Designing a minibinder against a SnoaL-like protein

The target is a SnoaL-like domain-containing protein from Pseudomonadota.

Target sequence: MIDEDRLSLTAELALQLADYWHDVDTNQGRGTGAFYTEDAVFHGQFASYEGRAKIEQFYAWRAAQGPRVSVHAFTNFRAARSGDDRAEATNFLTLYAADGVKALRSHVPVTISLATDRYRRVDGRWLCEYRRFEHWFESDTPITNPKLDDQA

Starting binder sequence: SERRARRNRLLRILQDLFSEKAREEGAEFAKDAKFTRDELIAAIRKADPDISDEDLALALALLEEDDDGNYKPNFPEF

Backbone model:
């Protein structure tokens, strides 16, 4: 197994992940579906989205809630092939987010999570088929719940 | 606002309760832990002994009820 293959894989997947979070943070997640297999699963601690369509629906819901600033910053990216057309990656995801229009006052991250991603190569491109987040740190900043967001 | 602060406090309580329950049950995700209604009410009152009946009702309203009558979170995290 050659180091060049892992280097190339790592660069490609890290760039893809940066493009993904850039779309989420600067484009309201409108392009997120292109990063997933149709049957992809997205696991948070308190909710799951099963299928590309559900993931897209979540970001559309988030955009409809009004102005929000978020930065999904990932660090310590690691990737490795787990089969000929399979790869795995991990990173720590640091989330800053709050309602309003930039620039907002600084605060502690909403969460810091260990993210685990699994990819399948489809037509020469790596698509995410599994993504999970395990919270390692949580803050007092609340998770928005749509059932009560519209109450006066 | 006072309403927003009240909601935020209830959400923090619920997050902690489901995370603890999941840990006790060996579940991988907090969303996989479940409470019956009576268990959840008891857990909330233990976490906040002074909770009003109104705030208790709001806490339950933040959750989903499955077909078996168990409560579970569905909190957006991103």
């Amino acid at each position: 197994m050659i180091d060049e293959d892992r280097l190339s894989l790592t660069a490609e997947l890290a760039l893809q992940l940066a493009d993904y979070w850039h779309d989420v943070d600067t484009n309201q997640g409108r392009g997120t579906g292109a990063f997933y297999t149709e049957d992809a699963v997205f696991h948070g601690q308190f909710a799951s989205y099963e299928g590309r369509a559900k993931i897209e629906q979540f970001y559309a819901w988030r955009a409809a809630q009004g102005p929000r600033v978020s930065v999904h910053a990932f660090t310590n990216f690691r990737a490795a092939r787990s089969g000929d057309d399979r790869a795995e990656a991990t990173n720590f995801l640091t989330l800053y987010a709050a309602d309003g229009v930039k620039a907002l006052r600084s605060h502690v991250p909403v969460t810091i999570s260990l993210a685990t991603d699994r990819y399948r190569r489809v037509d020469g491109r790596w698509l995410c088929e599994y993504r999970r987040f395990e919270h390692w740190f949580e803050s007092d900043t609340p998770i928005t719940n749509p059932k009560l967001d519209d109450q006066a | 606002s006072e309403r927003r602060a009240r909601r935020n406090r209830l959400l923090r309580i619920l997050q902690d309760l489901f995370s603890e329950k999941a840990r006790e049950e060996g579940a991988e995700f907090a969303k996989d832990a479940k409470f019956t209604r009576d268990e959840l009410i008891a857990a909330i009152r233990k976490a906040d002994p002074d909770i009003s009946d109104e705030d208790l009702a709001l806490a339950l309203a933040l959750l989903e009820e499955d077909d078996d009558g168990n409560y579970k979170p569905n909190f957006p995290e991103f």

All structures and outcomes here are computed predictions, not measurements.

The first step is Arg12His, in the binder's first helix, where the arginine lies against the target's Asp140. The mutation leaves a weaker predicted binder, with no dependable binding position. A long, positive side chain may suit this acidic neighbour better than the shorter, mostly neutral histidine. The starting design remains the running best.

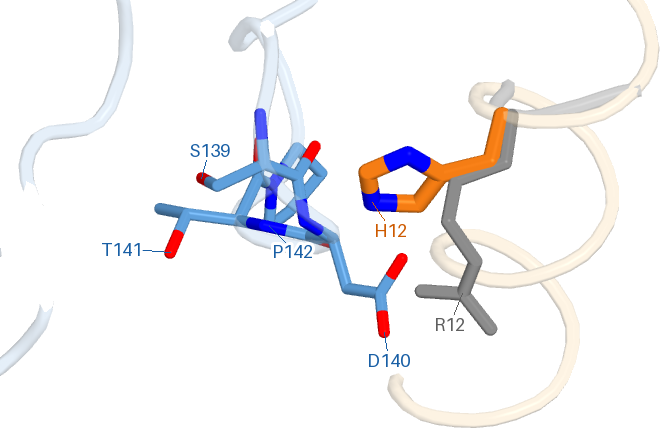
Arg12His, overlaid on the earlier design's pose near the target's Asp140 and Pro142, with the old side chain gray, the new one orange and target residues blue. Dashes in these pictures mark polar contacts in a single prediction; the description keeps to bonds found in a majority of the models.

Gln15Val alters the same helix, where the glutamine touches the target's Phe46 and Ile143. With it in place, the binder appears to match the running best. Valine keeps Phe46 but loses Ile143, while the binder's Arg4 gains a salt bridge to the target's Asp149. The glutamine's amide seems dispensable, but the mutation is not kept.

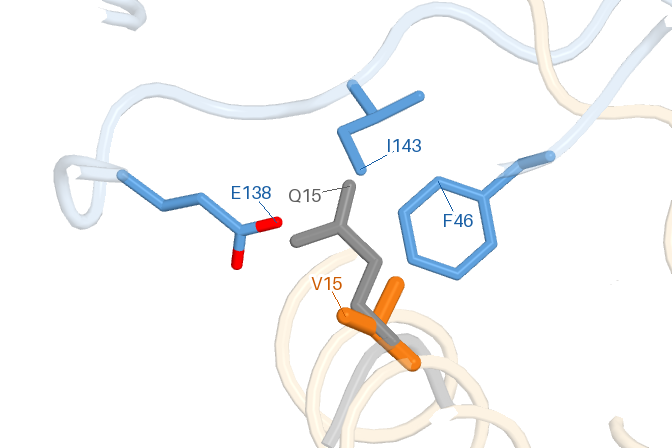
Gln15Val beside the target's Phe46, Glu138 and Ile143.

Next come Arg4Gly and Ala61Arg. Arg4 forms a salt bridge with the target's Asp99, and Ala61, in the third helix, grazes the target's Lys147. With both in place, the modelled binder performs about as well as the running best. Gly4 has no lasting contact and Arg61 only brushes the target's Asp149, so the salt bridge looks expendable. Neither mutation is retained.

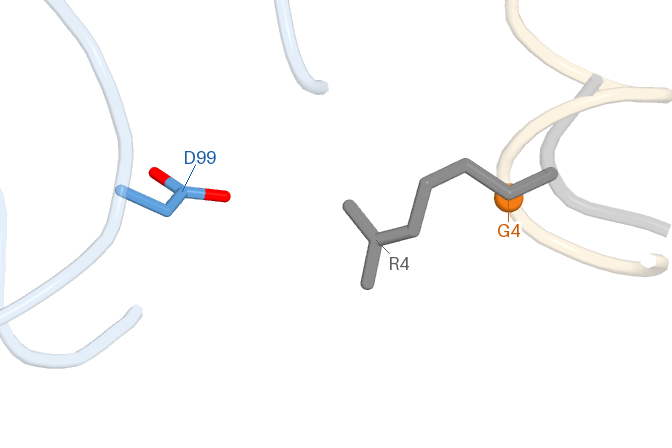
Arg4Gly with the target's Asp99.

Phe29Leu changes a binder loop residue that rests on the target's His43 and Arg132, both in strands. According to the structural model, it increases binding. Leucine keeps Arg132 and trades His43 for Gln45 and Glu134, while the binder's Lys31 picks up His43. A smaller, flexible hydrophobic group may fit among these long polar side chains better than a rigid ring. This design becomes the running best.

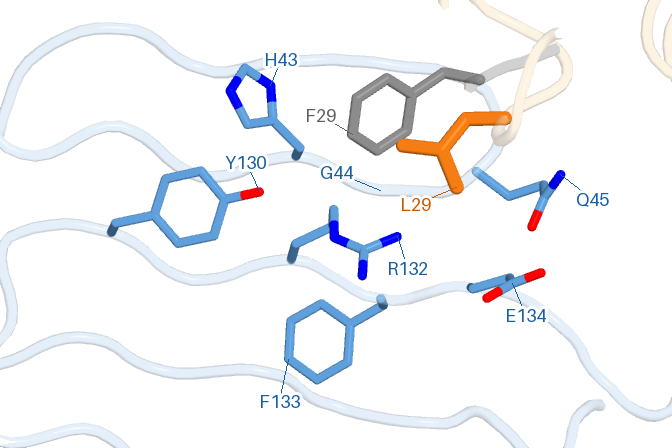
Phe29Leu among the target's His43, Gln45, Arg132 and Glu134.

The next step combines Arg4Tyr, Leu29Lys and Pro76Gln. Arg4 now has no lasting contact, Leu29 sits as just described, and Pro76, in the binder's C-terminal tail, lies against the target's Phe58 and Trp61. Predicted binding comes out far weaker than for the running best, and the binder cannot be placed reliably. A positive charge near the target's Arg132 could be responsible, as could losing proline's rigid ring beside aromatic residues. All three mutations are dropped.

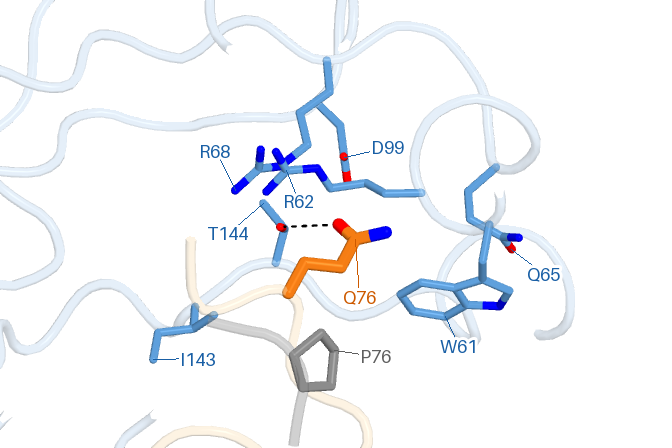
Pro76Gln with the target's Trp61, Arg62 and Ile143.

Arg3Thr, Leu29Arg and Phe78Met follow. Arg3 grazes the target's Gln151, and Leu29 touches its Gln45, Arg132 and Glu134. Phe78, the binder's C-terminal residue, nestles against the target's Phe42, Gly44, Phe58 and Phe133, with backbone hydrogen bonds to Arg62 and Arg68. The combination leaves a much weaker predicted binder, without a trustworthy pose, and is discarded. Both the charge at position 29 and the missing aromatic ring are plausible causes.

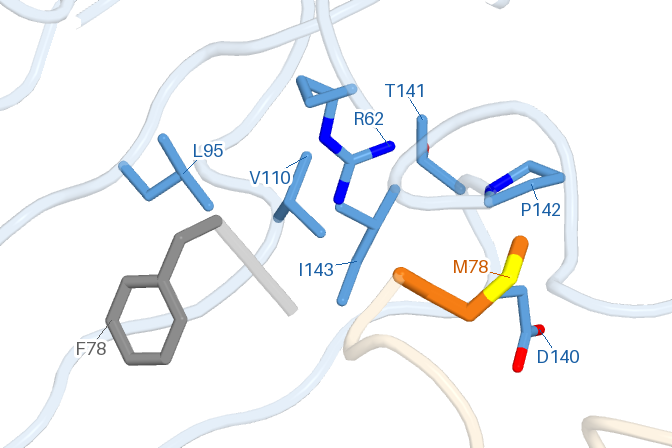
Phe78Met, overlaid on the earlier design's pose, with the target's Arg62, Leu95 and Ile143.

Leu11Val, Arg12His and Phe78Ile are tried together. Leu11 makes no consistent contact, Arg12 now just brushes the target's Asp140, and Phe78 occupies its aromatic pocket. With these in place, the modelled binder appears to underperform the running best badly, and its position is uncertain. Branched isoleucine may fill the pocket poorly, but Arg12His has already been unfavorable alone, so the cause is unresolved. None is kept.

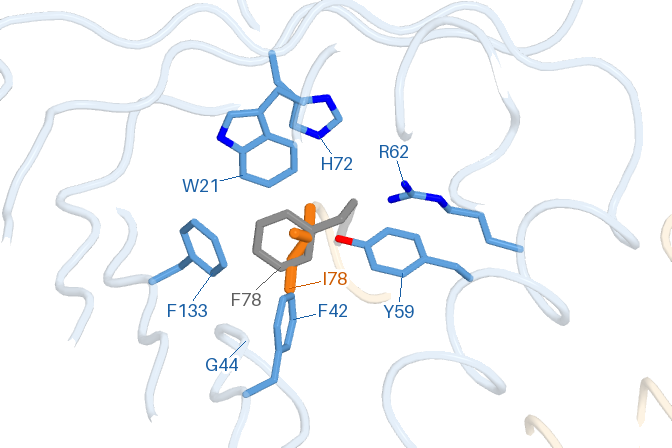
Phe78Ile with the target's Trp21, Phe42 and Phe133.

Phe78Leu now changes only the residue lying among the target's Phe42, Phe58 and Phe133. With it in place, the binder underperforms the running best in the prediction and has no reliable pose. Since leucine is also hydrophobic, the pocket probably needs the size and flat face of an aromatic ring. That would fit the methionine and isoleucine variants too. Phe78 stays.

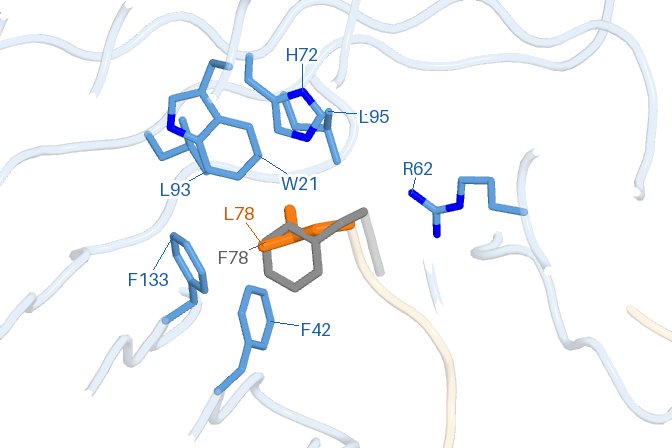
Phe78Leu with the target's Phe42, Leu95 and Phe133.

Phe75His changes a tail residue that lies against the target's Phe46 and hydrogen bonds to it, backbone to backbone. According to the structural model, binding decreases sharply, and no convincing complex forms. Histidine could in principle keep the backbone bond, so a more polar side chain may simply be a poorer partner for Phe46. The mutation is rejected.

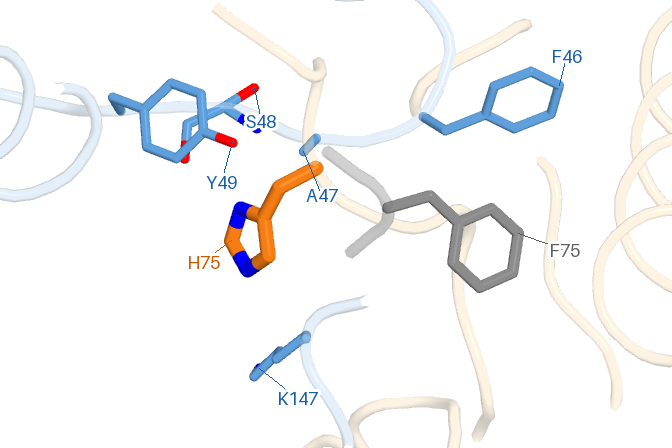
Phe75His, overlaid on the earlier design's pose, near the target's Phe46, Ala47 and Tyr49.

Arg3Ser, Arg7Phe and Glu77Asp come next. Arg3 lightly touches the target's Gln151, and Arg7 its Asn145 and Leu148. Glu77, in the tail, hydrogen bonds to the target's His135 and to the backbone of Gln45, Phe46 and Ala47. Computed binding comes out weaker than for the running best, with no dependable pose. The contacts cannot show which mutation is responsible, and the set is dropped.

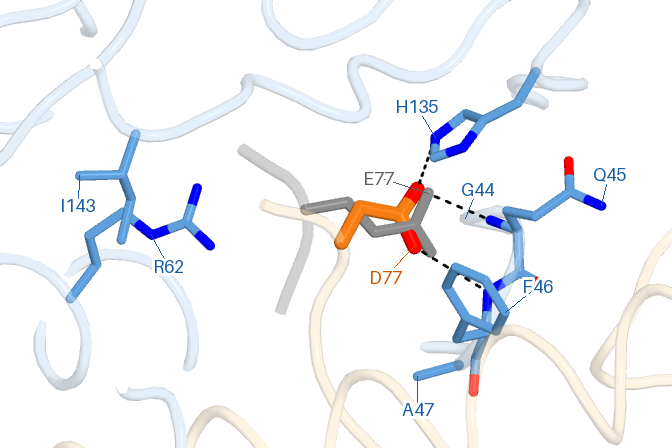
Glu77Asp with the target's Gln45, Phe46, Ala47 and His135.

Another step joins Glu28Asp, Leu29Arg and Pro76Gly. Glu28 forms a salt bridge with the target's Arg132, Leu29 rests against that same arginine, and Pro76 meets the target's Phe58 and Trp61. These mutations leave a weaker predicted binder whose placement is uncertain. Glycine may loosen the tail, and a positive residue at 29 again accompanies a loss, though neither effect is isolated. The running best stands.

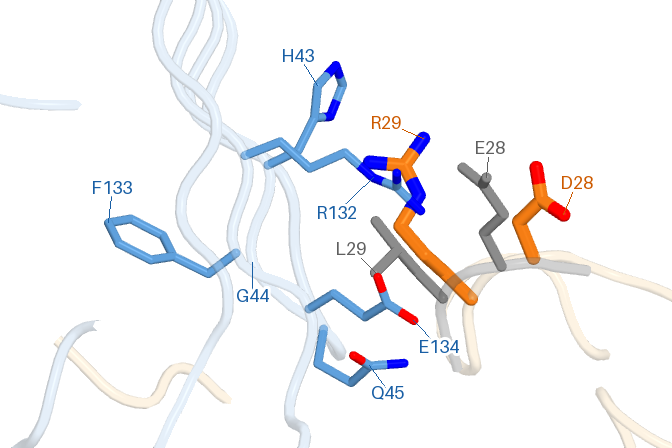
Leu29Arg and Glu28Asp near the target's His43, Arg132 and Glu134.

Gln15Lys is paired with Lys31Val. Gln15 touches the target's Phe46. Lys31 lies along the target's His43 and Gln45 through Ser48, hydrogen bonding to Ser48 and, backbone to backbone, to Gln45. With both in place, the binder appears to outbind the running best by a wide margin in the model. Lys15 still touches Phe46, and Val31 keeps the backbone bond and the packing from Gln45 through Ser48, but gives up His43 and the Ser48 hydrogen bond.

The surroundings shift too. The binder's Leu29 now touches the target's His43, its Asp32 hydrogen bonds to His43, and its Asn74 to Tyr49, while its Ala30 and Glu77 lose their bonds to the Gln45 backbone. Valine favors an extended backbone and may settle the loop against the target, but the credit belongs to the pair. Both are carried into the new running best.

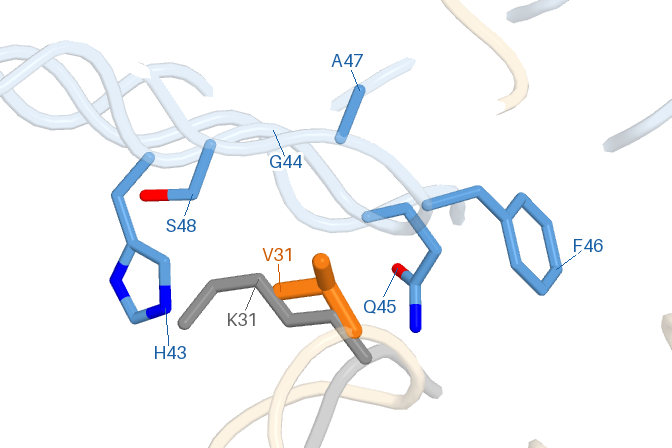
Lys31Val alongside the target's His43 through Ser48.

Arg3Lys and Phe75Asp follow. Arg3 now rests on the target's Asp149, and Phe75 still packs against Phe46. With these in place, the modelled binder underperforms the running best. Lys3 hydrogen bonds to the Asp149 backbone, and Asp75 keeps the backbone bond to Phe46 and gains a salt bridge to the target's Arg62. However, position 75 no longer packs on Phe46, and the binder's Asn74 loses its bond to Tyr49. As with histidine, a polar group seems a poor replacement for this phenyl ring, even with a new salt bridge. Neither mutation is kept.

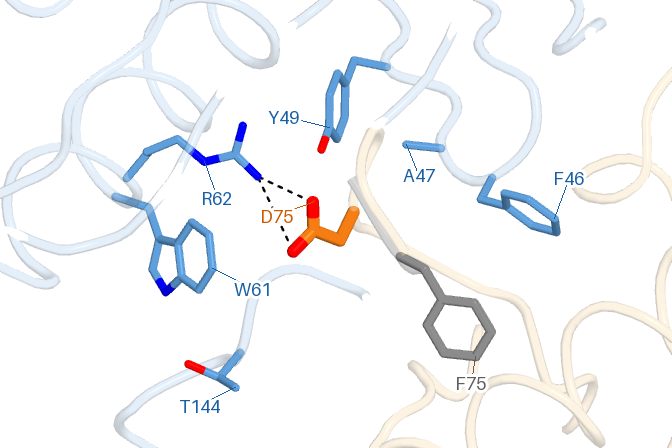
Phe75Asp with the target's Phe46, Tyr49 and Arg62.

Ser1Phe comes with Glu28Asp. Ser1 has no lasting contact, while Glu28 touches the target's His43 and pairs with its Arg132. According to the structural model, binding is essentially unaffected. Phe1 finds no steady partner, and Asp28 keeps both His43 and the salt bridge, suggesting that either acid can serve. The running best is unchanged.

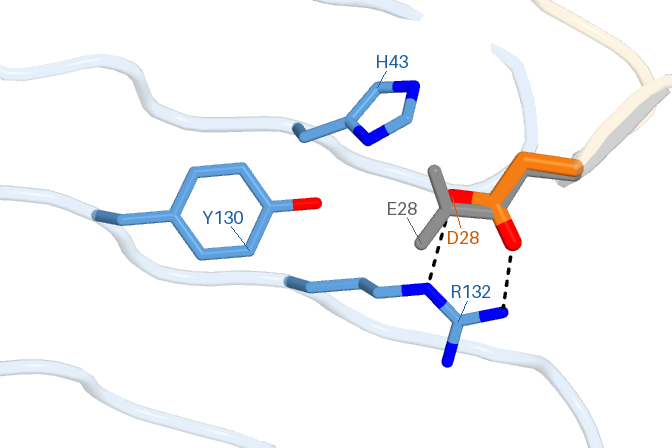
Glu28Asp with the target's His43, Tyr130 and Arg132.

Asn74Lys replaces the tail residue that hydrogen bonds to the target's Tyr49. Predicted binding comes out far weaker than for the running best, and the pose is no longer reliable. A long, charged lysine probably cannot reproduce the short amide's bonding geometry. Asn74 stays.

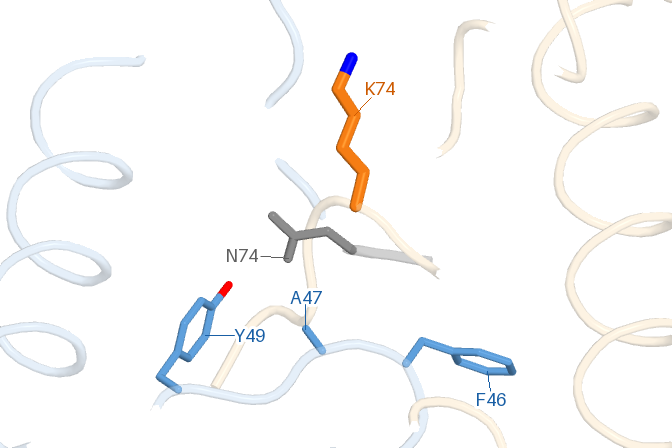
Asn74Lys, overlaid on the earlier design's pose, near the target's Phe46, Ala47 and Tyr49.

Arg4Lys, Leu11Ile and Glu77Asp are combined next. Arg4 grazes the target's Asp149, and Leu11 has no consistent contact. Glu77 now touches the target's His135 and Ile143 and sits near the like charge of its Glu138. The combination leaves a stronger predicted binder. Lys4 brushes the target's Asp99, Ile11 gains packing against Ile143, and Asp77 keeps His135 without approaching Glu138. New hydrophobic contact and reduced repulsion may both help. Glu77Asp also belonged to an earlier losing set, so its value may depend on context. All three are kept.

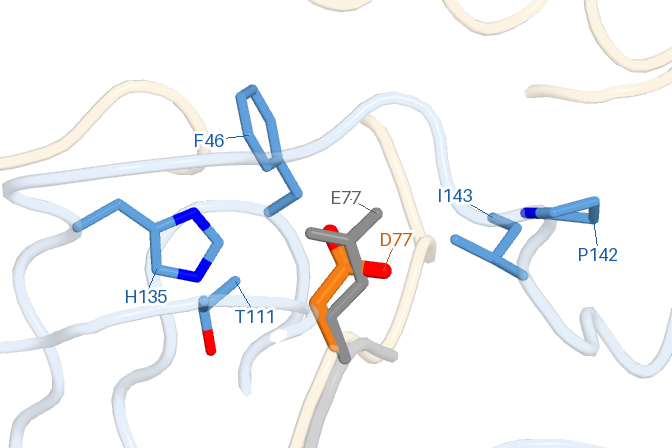
Glu77Asp with the target's Phe46, His135 and Ile143.

This design is the overall best, carrying Arg4Lys, Leu11Ile, Gln15Lys, Phe29Leu, Lys31Val and Glu77Asp. It has a confidently modelled interface and is predicted to bind far better than the start.

Final binder sequence: SERKARRNRLIRILKDLFSEKAREEGAELAVDAKFTRDELIAAIRKADPDISDEDLALALALLEEDDDGNYKPNFPDF

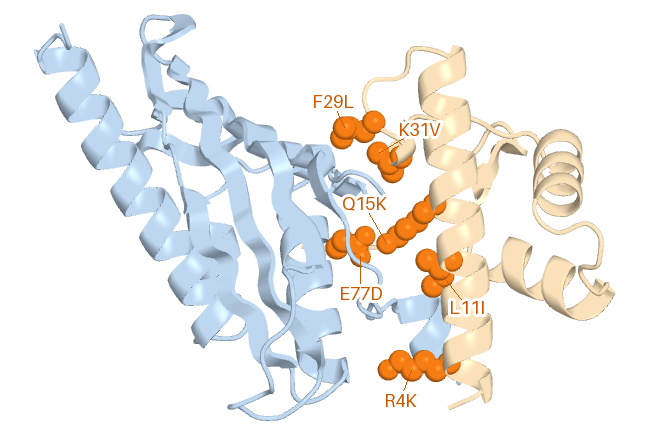
The whole final complex, with the target pale blue, the binder pale orange and side chains that differ from the start as orange spheres.

The predictions favor a binder that holds the target's loop around Phe46 with two segments of its own. In the tail, they favor Phe78 among the target's aromatic residues, Phe75 against Phe46, and the short amide of Asn74 at Tyr49. Pro76 is worth keeping, though it is never changed alone. In the other segment, they favor an acid at 28 for the target's Arg132, leucine at 29, and a backbone bond from position 31 to the target's Gln45.

Val31 with Lys15 is favored as a pair, and Ile11 and Asp77 as part of a set with Lys4, while binder positions 1 and 4 appear tolerant. The predictions argue against non-aromatic residues at 78, polar ones at 75, lysine at 74, histidine at 12 and, less certainly, a positive charge at 29.